# Tuning a minibinder against a bacterial DUF732 domain-containing protein

The target, a bacterial DUF732 domain-containing protein: MFTMLSVALLPAMSAPPSHADDHAVFSPAPGVVCGHKVCVDKQGISFGLTALYLGDQAQDKLLSEGLVNLTEFTLDNGIFCDTKQQLCYLDRYFDAHGQRSPVSEKYTAMLFG

The starting binder, 75 residues long: SEAERLREELKRALDEDLEEARRRLGSPESLRRFEDIYSKPQQMLSLAQSPEDQVLVYQNAQRRFARVYADYEAQ

Predicted starting complex, target first:
């Protein structure tokens, strides 16, 4: 006898991502980017999206990291994003003049539109 | 907003599910699993950035609760 307490949240069926890239990151839905361990959106690192697309174990591990700032992050491909500025940069480093790397138009558009 | 309203409904549902688990389950191991799962949304809420993310966190917690019940009933 199976007692299934289904909250039947059928996701509004969008097609799953139509392909998986061999790259270090992928986009499973509009406005969402995932790496191996974390998913992000325009508001930052997301525990909910991480569980949804990467699973419970990934969410638990992310929580255990003790992060205190979810609004800036470096993707697995090296792209650095700051959600307060709504910009992504080619990497997280500053140059000798204290300036950010060039903006990544691709990831800025992908997360922030 | 709709996300905020749904978050509140899911929060109440999770609280009720935990209380029901406390009444129904005689297994300390299963109850510990429920309490572990229940504590995580609270930690994540202090870190979450949006009502939409909070909804997803609670929805995932409900799915994890269902798995604990299924495991308990299979014993």
């Amino acid at each position: 006898m199976f007692t299934m307490l289904s909250v039947a949240l059928l996701p509004a069926m969008s097609a799953p991502p139509s392909h998986a890239d061999d790259h270090a990151v992928f986009s499973p839905a509009p406005g969402v980017v995932c790496g191996h361990k974390v998913c992000v959106d325009k508001q930052g690192i997301s525990f909910g999206l991480t569980a949804l697309y990467l699973g419970d174990q990934a969410q638990d591990k992310l929580l255990s990291e003790g992060l205190v700032n979810l609004t800036e992050f470096t993707l697995d491909n090296g792209i650095f994003c700051d959600t307060k500025q709504q910009l992504c940069y080619l990497d997280r480093y500053f140059d000798a003049h204290g300036q950010r790397s060039p903006v990544s138009e691709k990831y800025t558009a992908m997360l922030f539109g | 907003s709709e996300a905020e309203r749904l978050r509140e409904e899911l929060k109440r549902a999770l609280d009720e599910d935990l209380e029901e688990a406390r009444r129904r389950l005689g297994s300390p191991e299963s109850l510990r699993r429920f309490e572990d799962i229940y504590s995580k949304p609270q930690q994540m809420l202090s870190l979450a950035q949006s009502p939409e993310d909070q909804v997803l966190v609670y929805q995932n917690a409900q799915r994890r609760f269902a798995r604990v019940y299924a495991d308990y009933e299979a014993q």

The site combines hydrophobic side chains, notably target Phe47 and Leu63, with a polar patch formed by target Asp56, Gln59 and Asp60. The binder covers it with its second and third helices and the loop between them. Nothing here has been assayed: all structures and effects on binding are a model's predictions.

## The binder's helices

The first candidate changes binder methionine 44 to valine. Met44, in helix 2, rests against target Phe47, Gln59 and Leu63. The predicted association is strongly disfavored relative to the starting design. Val44 still meets Phe47 and Leu63 but misses Gln59, and binder Leu47 loses target Leu70. The short, branched side chain probably cannot span the same surface.

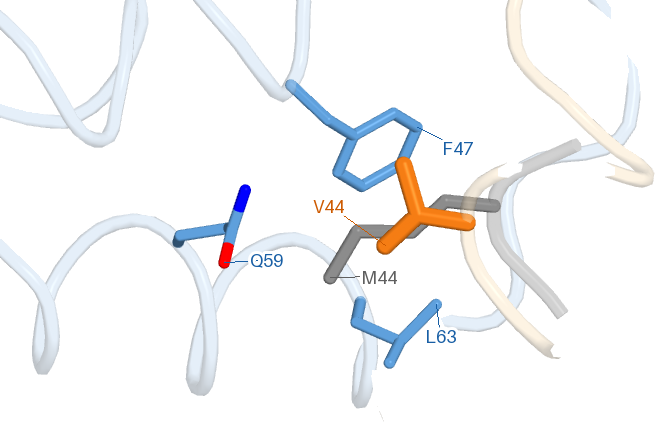
Methionine 44 to valine, with the old side chain in gray, the new one in orange, and target Phe47, Gln59 and Leu63 in blue. Dashes in these pictures mark polar contacts in a single prediction; the discussion ignores those that don't recur across predictions.

The next candidate changes binder glutamine 43 to isoleucine and methionine 44 to tyrosine. Both original residues touch target Leu63. There is reason to expect much weaker binding than with the start. Ile43 keeps Leu63, and Tyr44 keeps methionine's partners while adding a hydrogen bond to target Asp60. However, binder Lys40, Asp53 and Val57 lose packing against target Leu63, Ser46 and Phe47, respectively. The bulky ring may disturb the surrounding fit, though either mutation could be responsible.

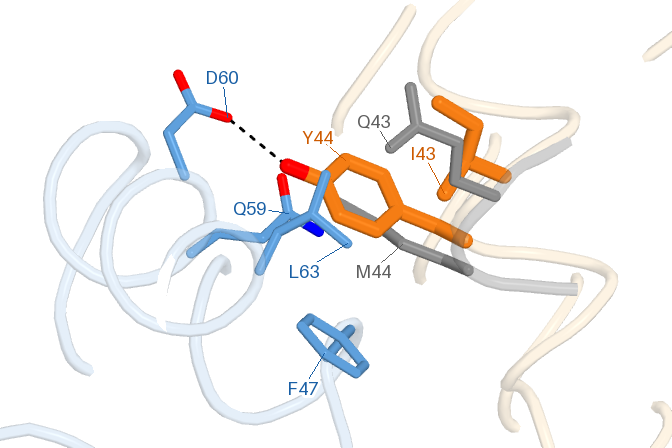
Glutamine 43 to isoleucine and methionine 44 to tyrosine, beside target Phe47, Gln59, Asp60 and Leu63.

In binder helix 1, aspartate 17 to leucine replaces a residue with no lasting target contact. What this does to predicted binding is essentially nothing. Leu17 finds no steady partner either, which likely explains the indifference, and the start remains the best design so far.

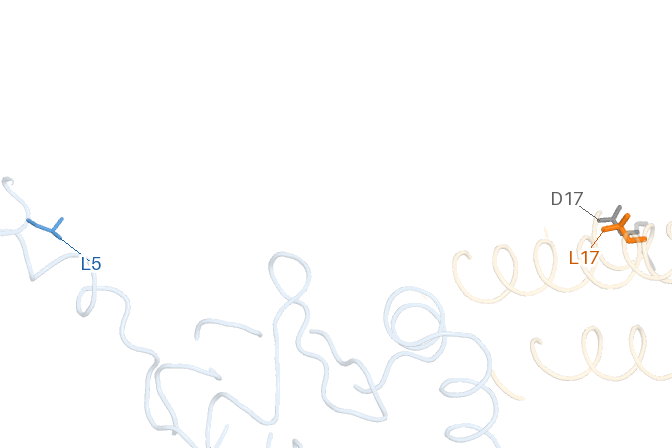
Aspartate 17 to leucine, with target Leu5.

Methionine 44 to valine now comes with asparagine 60 to leucine in binder helix 3. Asn60 touches target Ala51 and hydrogen-bonds to target Asp56 and Gln59. Following these mutations, the modelled complex is far less stable. Leu60 lies against target Ala51 and Leu52, but its side chain cannot form hydrogen bonds, and Val44 retains only target Phe47. Since valine alone is already costly, leucine's share is unclear.

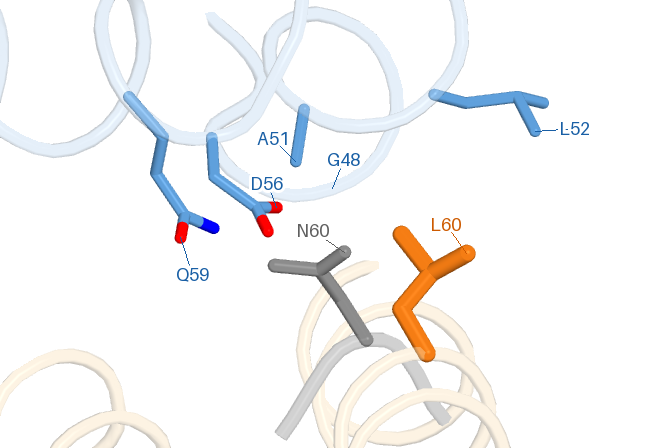
Asparagine 60 to leucine, among target Gly48, Ala51, Leu52, Asp56 and Gln59.

## The connecting loop and its flanking helices

Another candidate changes binder glutamine 49 to arginine and arginine 64 to glutamate. Gln49 contacts target Gln43 and Leu70 from the loop, while Arg64, in helix 3, forms salt bridges with target Asp56 and Asp60. The computed affinity trails that of the starting design by a wide margin. No reliable bound arrangement emerges, so new contacts cannot be described. Repulsion between Glu64 and the aspartates is plausible, although Arg49 may contribute.

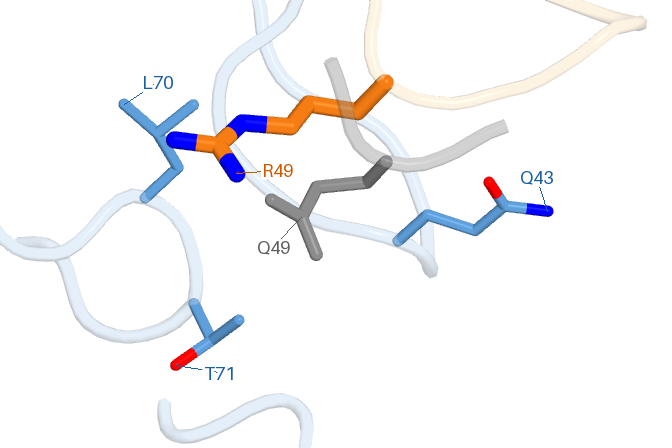
Glutamine 49 to arginine, near target Gln43, Leu70 and Thr71.

In the same binder loop, alanine 48 to serine alters a residue that only grazes target Leu70. The design ends up binding better in the prediction and becomes the best design so far. Ser48 also just brushes Leu70, and binder Leu47 loses its contact with that residue, so the contacts do not explain the gain. Serine may simply suit the loop, and it is carried forward.

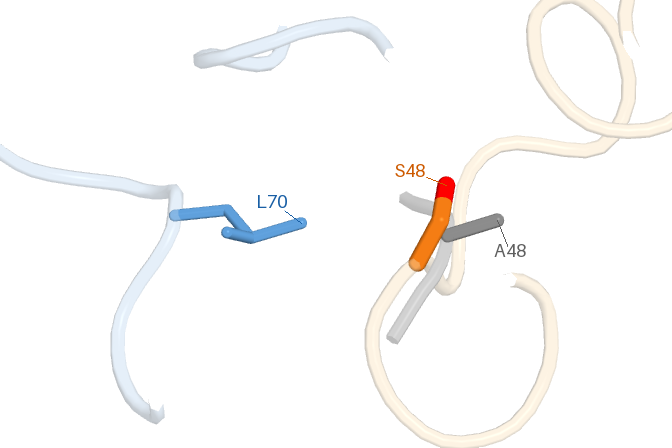
Alanine 48 to serine, beside target Leu70.

On this background, binder methionine 44 to leucine revisits the side chain lying across target Phe47, Gln59 and Leu63. The modelled association is heavily disfavored relative to the best design so far. Leu44 keeps Phe47 and Leu63 but loses Gln59, which also loses its hydrogen bond with binder Asn60. Leucine is hydrophobic and about as large as methionine, so shape and reach seem to matter here.

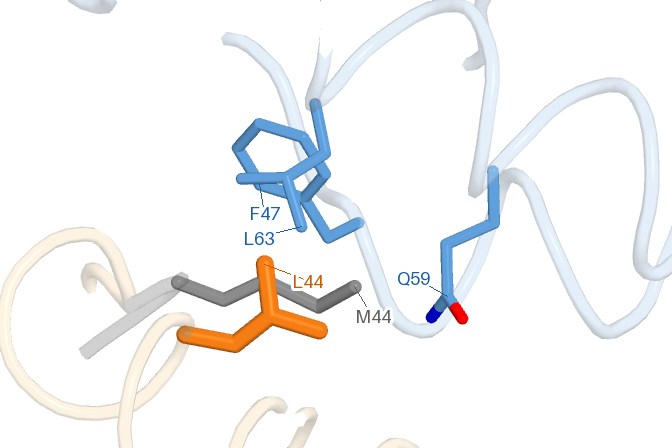
Methionine 44 to leucine, against target Phe47, Gln59 and Leu63.

## Helix 3 and the target's aspartates

Binder arginine 64 to threonine replaces the residue paired with target Asp56 and Asp60. Binding can be expected to become much weaker. The model cannot place this candidate on the target with any certainty, plausibly because a short, neutral side chain cannot supply the charge pairing.

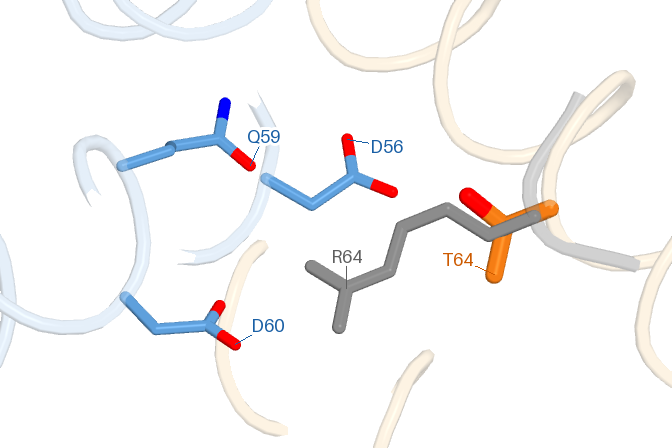
Arginine 64 to threonine, with the variant laid onto the earlier design's pose near target Asp56, Gln59 and Asp60.

Next door, binder arginine 63 to lysine changes a residue with no consistent target partner in this design. The predicted effect on binding is negligible. Lys63 preserves the charge and likewise makes no steady contact, so the target probably sees little difference. Arg63 stays.

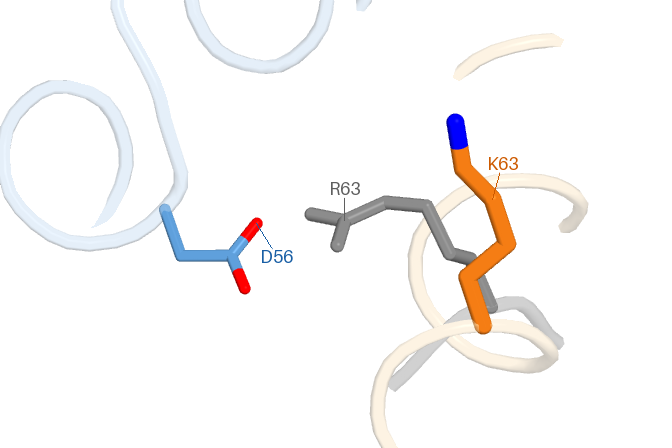
Arginine 63 to lysine, with target Asp56.

The following candidate combines binder glycine 26 to threonine with glutamate 52 to arginine. Gly26 sits in a loop without lasting target contact, and Glu52, early in helix 3, skims target Gln43. With these mutations, the complex is predicted to be more stable, and both join Ser48 in the best design so far. Arg52 forms a salt bridge with target Asp41, while Thr26 stays off the interface and binder Ser50 loses a hydrogen bond to target Gln43. Swapping a negative charge for a positive one near an aspartate is the likelier explanation, but neither mutation is tested alone.

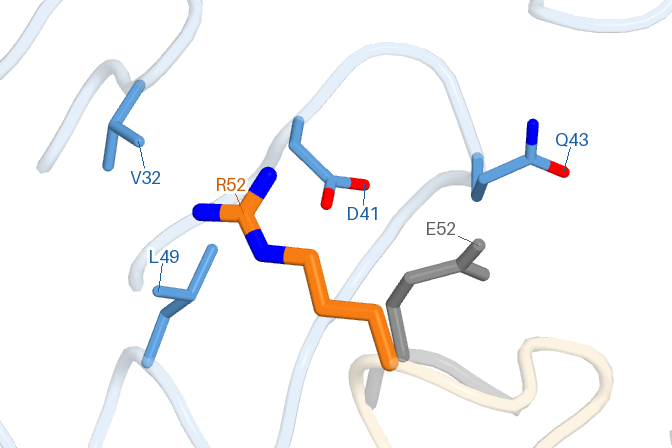
Glutamate 52 to arginine, among target Val32, Asp41, Gln43 and Leu49.

Arginine 64 to threonine is then applied to the updated binder, where Arg64 still bridges target Asp56 and Asp60. The predicted affinity falls far short of that of the best design so far. Thr64 hardly reaches Asp56. Binder Asn60 also loses target Ala51, and binder Arg63 loses the salt bridge it now makes with Asp56. Arg64 appears to secure this whole stretch of helix.

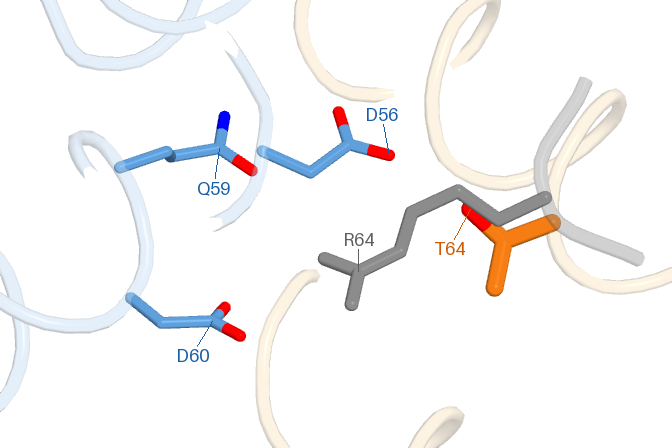
Arginine 64 to threonine, facing target Asp56, Gln59 and Asp60.

## Helix 2 and its surroundings

Binder threonine 26 to valine is paired with methionine 44 to alanine. Thr26 has no regular partner, whereas Met44 still spans target Phe47, Gln59 and Leu63. This candidate ends up binding far worse in the model. Val26 remains off the interface, and Ala44 and binder Asn60 both lose Gln59. Binder Gln43 gains a hydrogen bond to the backbone of target Leu63, and binder Arg67 a salt bridge with target Asp56, but these apparently cannot compensate.

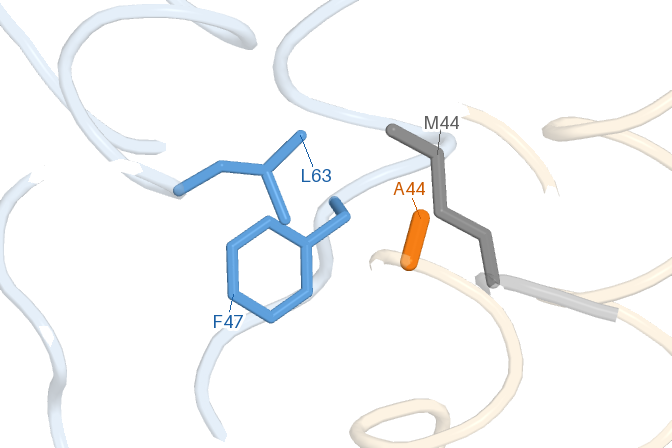
Methionine 44 to alanine, with the old binder laid onto the new pose beside target Phe47 and Leu63.

Methionine 44 to alanine is also combined with lysine 40 to serine. Binder Lys40 leans on target Leu63 and Asp60, forming a salt bridge with the latter. The computed association is disfavored relative to the best design so far. Ser40 offers only a hydrogen bond to Asp60, and binder Ala44 and Asn60 again miss target Gln59. Reduced packing probably contributes, but the contacts do not explain why this setback is milder than the preceding one.

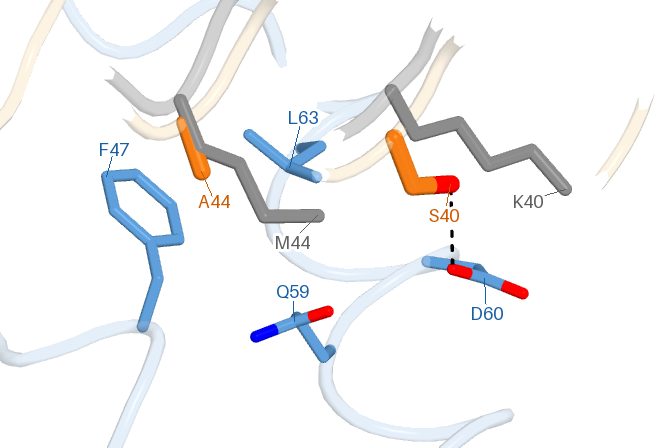
Lysine 40 to serine and methionine 44 to alanine, with target Phe47, Gln59, Asp60 and Leu63.

Another candidate changes binder leucine 47 to phenylalanine and arginine 64 to leucine. Leu47 sits against target Phe47, and Arg64 pairs with target Asp56 and Asp60. There is reason to expect much weaker binding. No dependable bound structure results. Losing Arg64's charge could account for that, as the threonine candidates suggest, so the new phenylalanine cannot be judged separately.

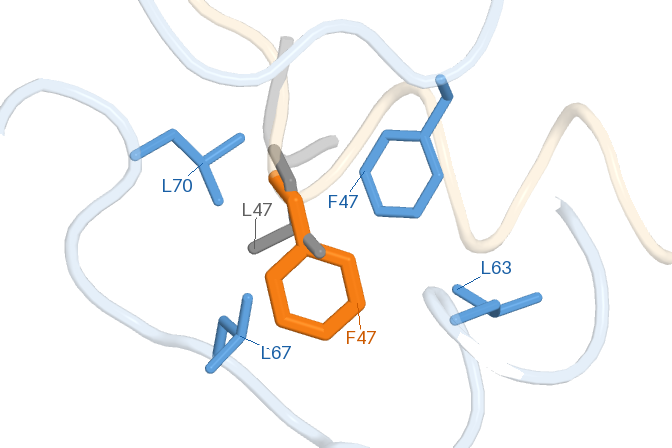
Binder leucine 47 to phenylalanine, near target Phe47, Leu63, Leu67 and Leu70.

Binder arginine 63 to lysine returns, this time with Arg63 forming a salt bridge to target Asp56. The mutation does essentially nothing to modelled binding and is not kept. Lys63 makes no persistent contact, suggesting that this bridge is dispensable, perhaps because binder Arg64 already engages the same aspartate.

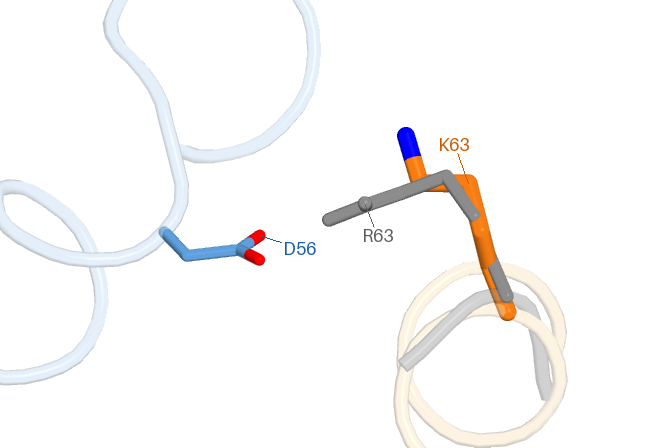
Arginine 63 to lysine, beside target Asp56.

In binder helix 2, serine 46 to arginine replaces a residue without a stable target contact. Following the mutation, the predicted complex is about equally stable, so Ser46 stays. Arg46 finds no partner, and extra positive charge alone seems to offer little here.

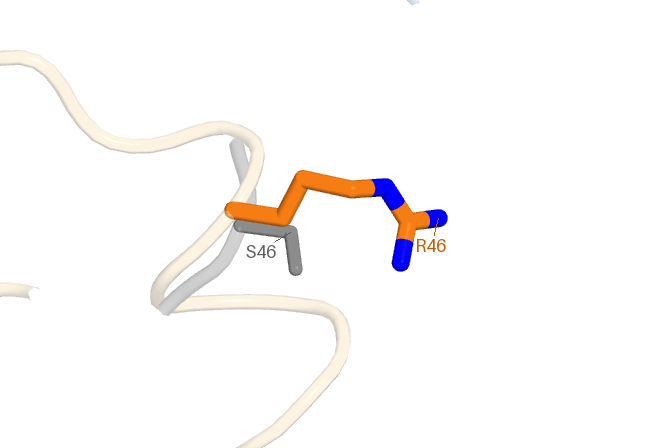
Serine 46 to arginine, with no target residue close enough to be drawn.

## The interface as a whole

The best design overall carries glycine 26 to threonine, alanine 48 to serine and glutamate 52 to arginine. It is predicted to bind far better than the start, with a confidently modelled interface.

Its sequence: SEAERLREELKRALDEDLEEARRRLTSPESLRRFEDIYSKPQQMLSLSQSPRDQVLVYQNAQRRFARVYADYEAQ

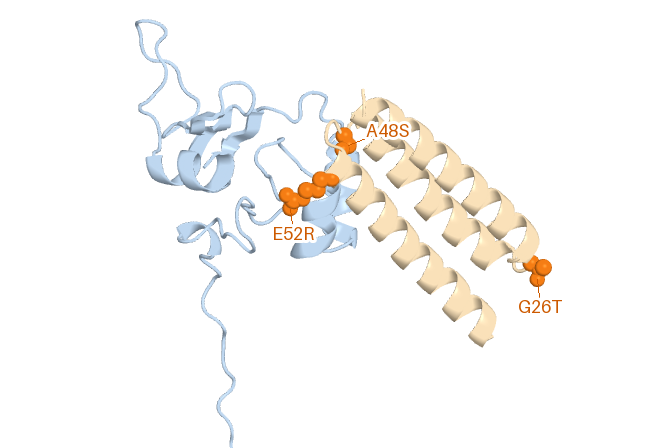
The final complex, with the target in pale blue, the binder in pale orange, and side chains that differ from the start as orange spheres.

The predictions favor a long, flexible hydrophobic side chain at binder position 44, where methionine covers target Phe47 and Leu63 while reaching Gln59. They also favor a long, positive one at position 64, where arginine meets target Asp56 and Asp60. Binder Ser48 is preferred over alanine, and Arg52 facing target Asp41 is favored, at least together with Thr26.

Around these, the favored binder keeps hydrophobic Leu47, Leu56 and Val57 against target residues 47 to 49. It also retains binder Lys40 opposite target Asp60, binder Asp53 hydrogen-bonded to target Ser46 and nearby backbone, and binder Asn60 hydrogen-bonded to target Asp56 and Gln59, though none of these is tested alone. The predictions argue against shortening or branching position 44, give no support to a ring there, and disfavor every candidate lacking the positive charge at 64.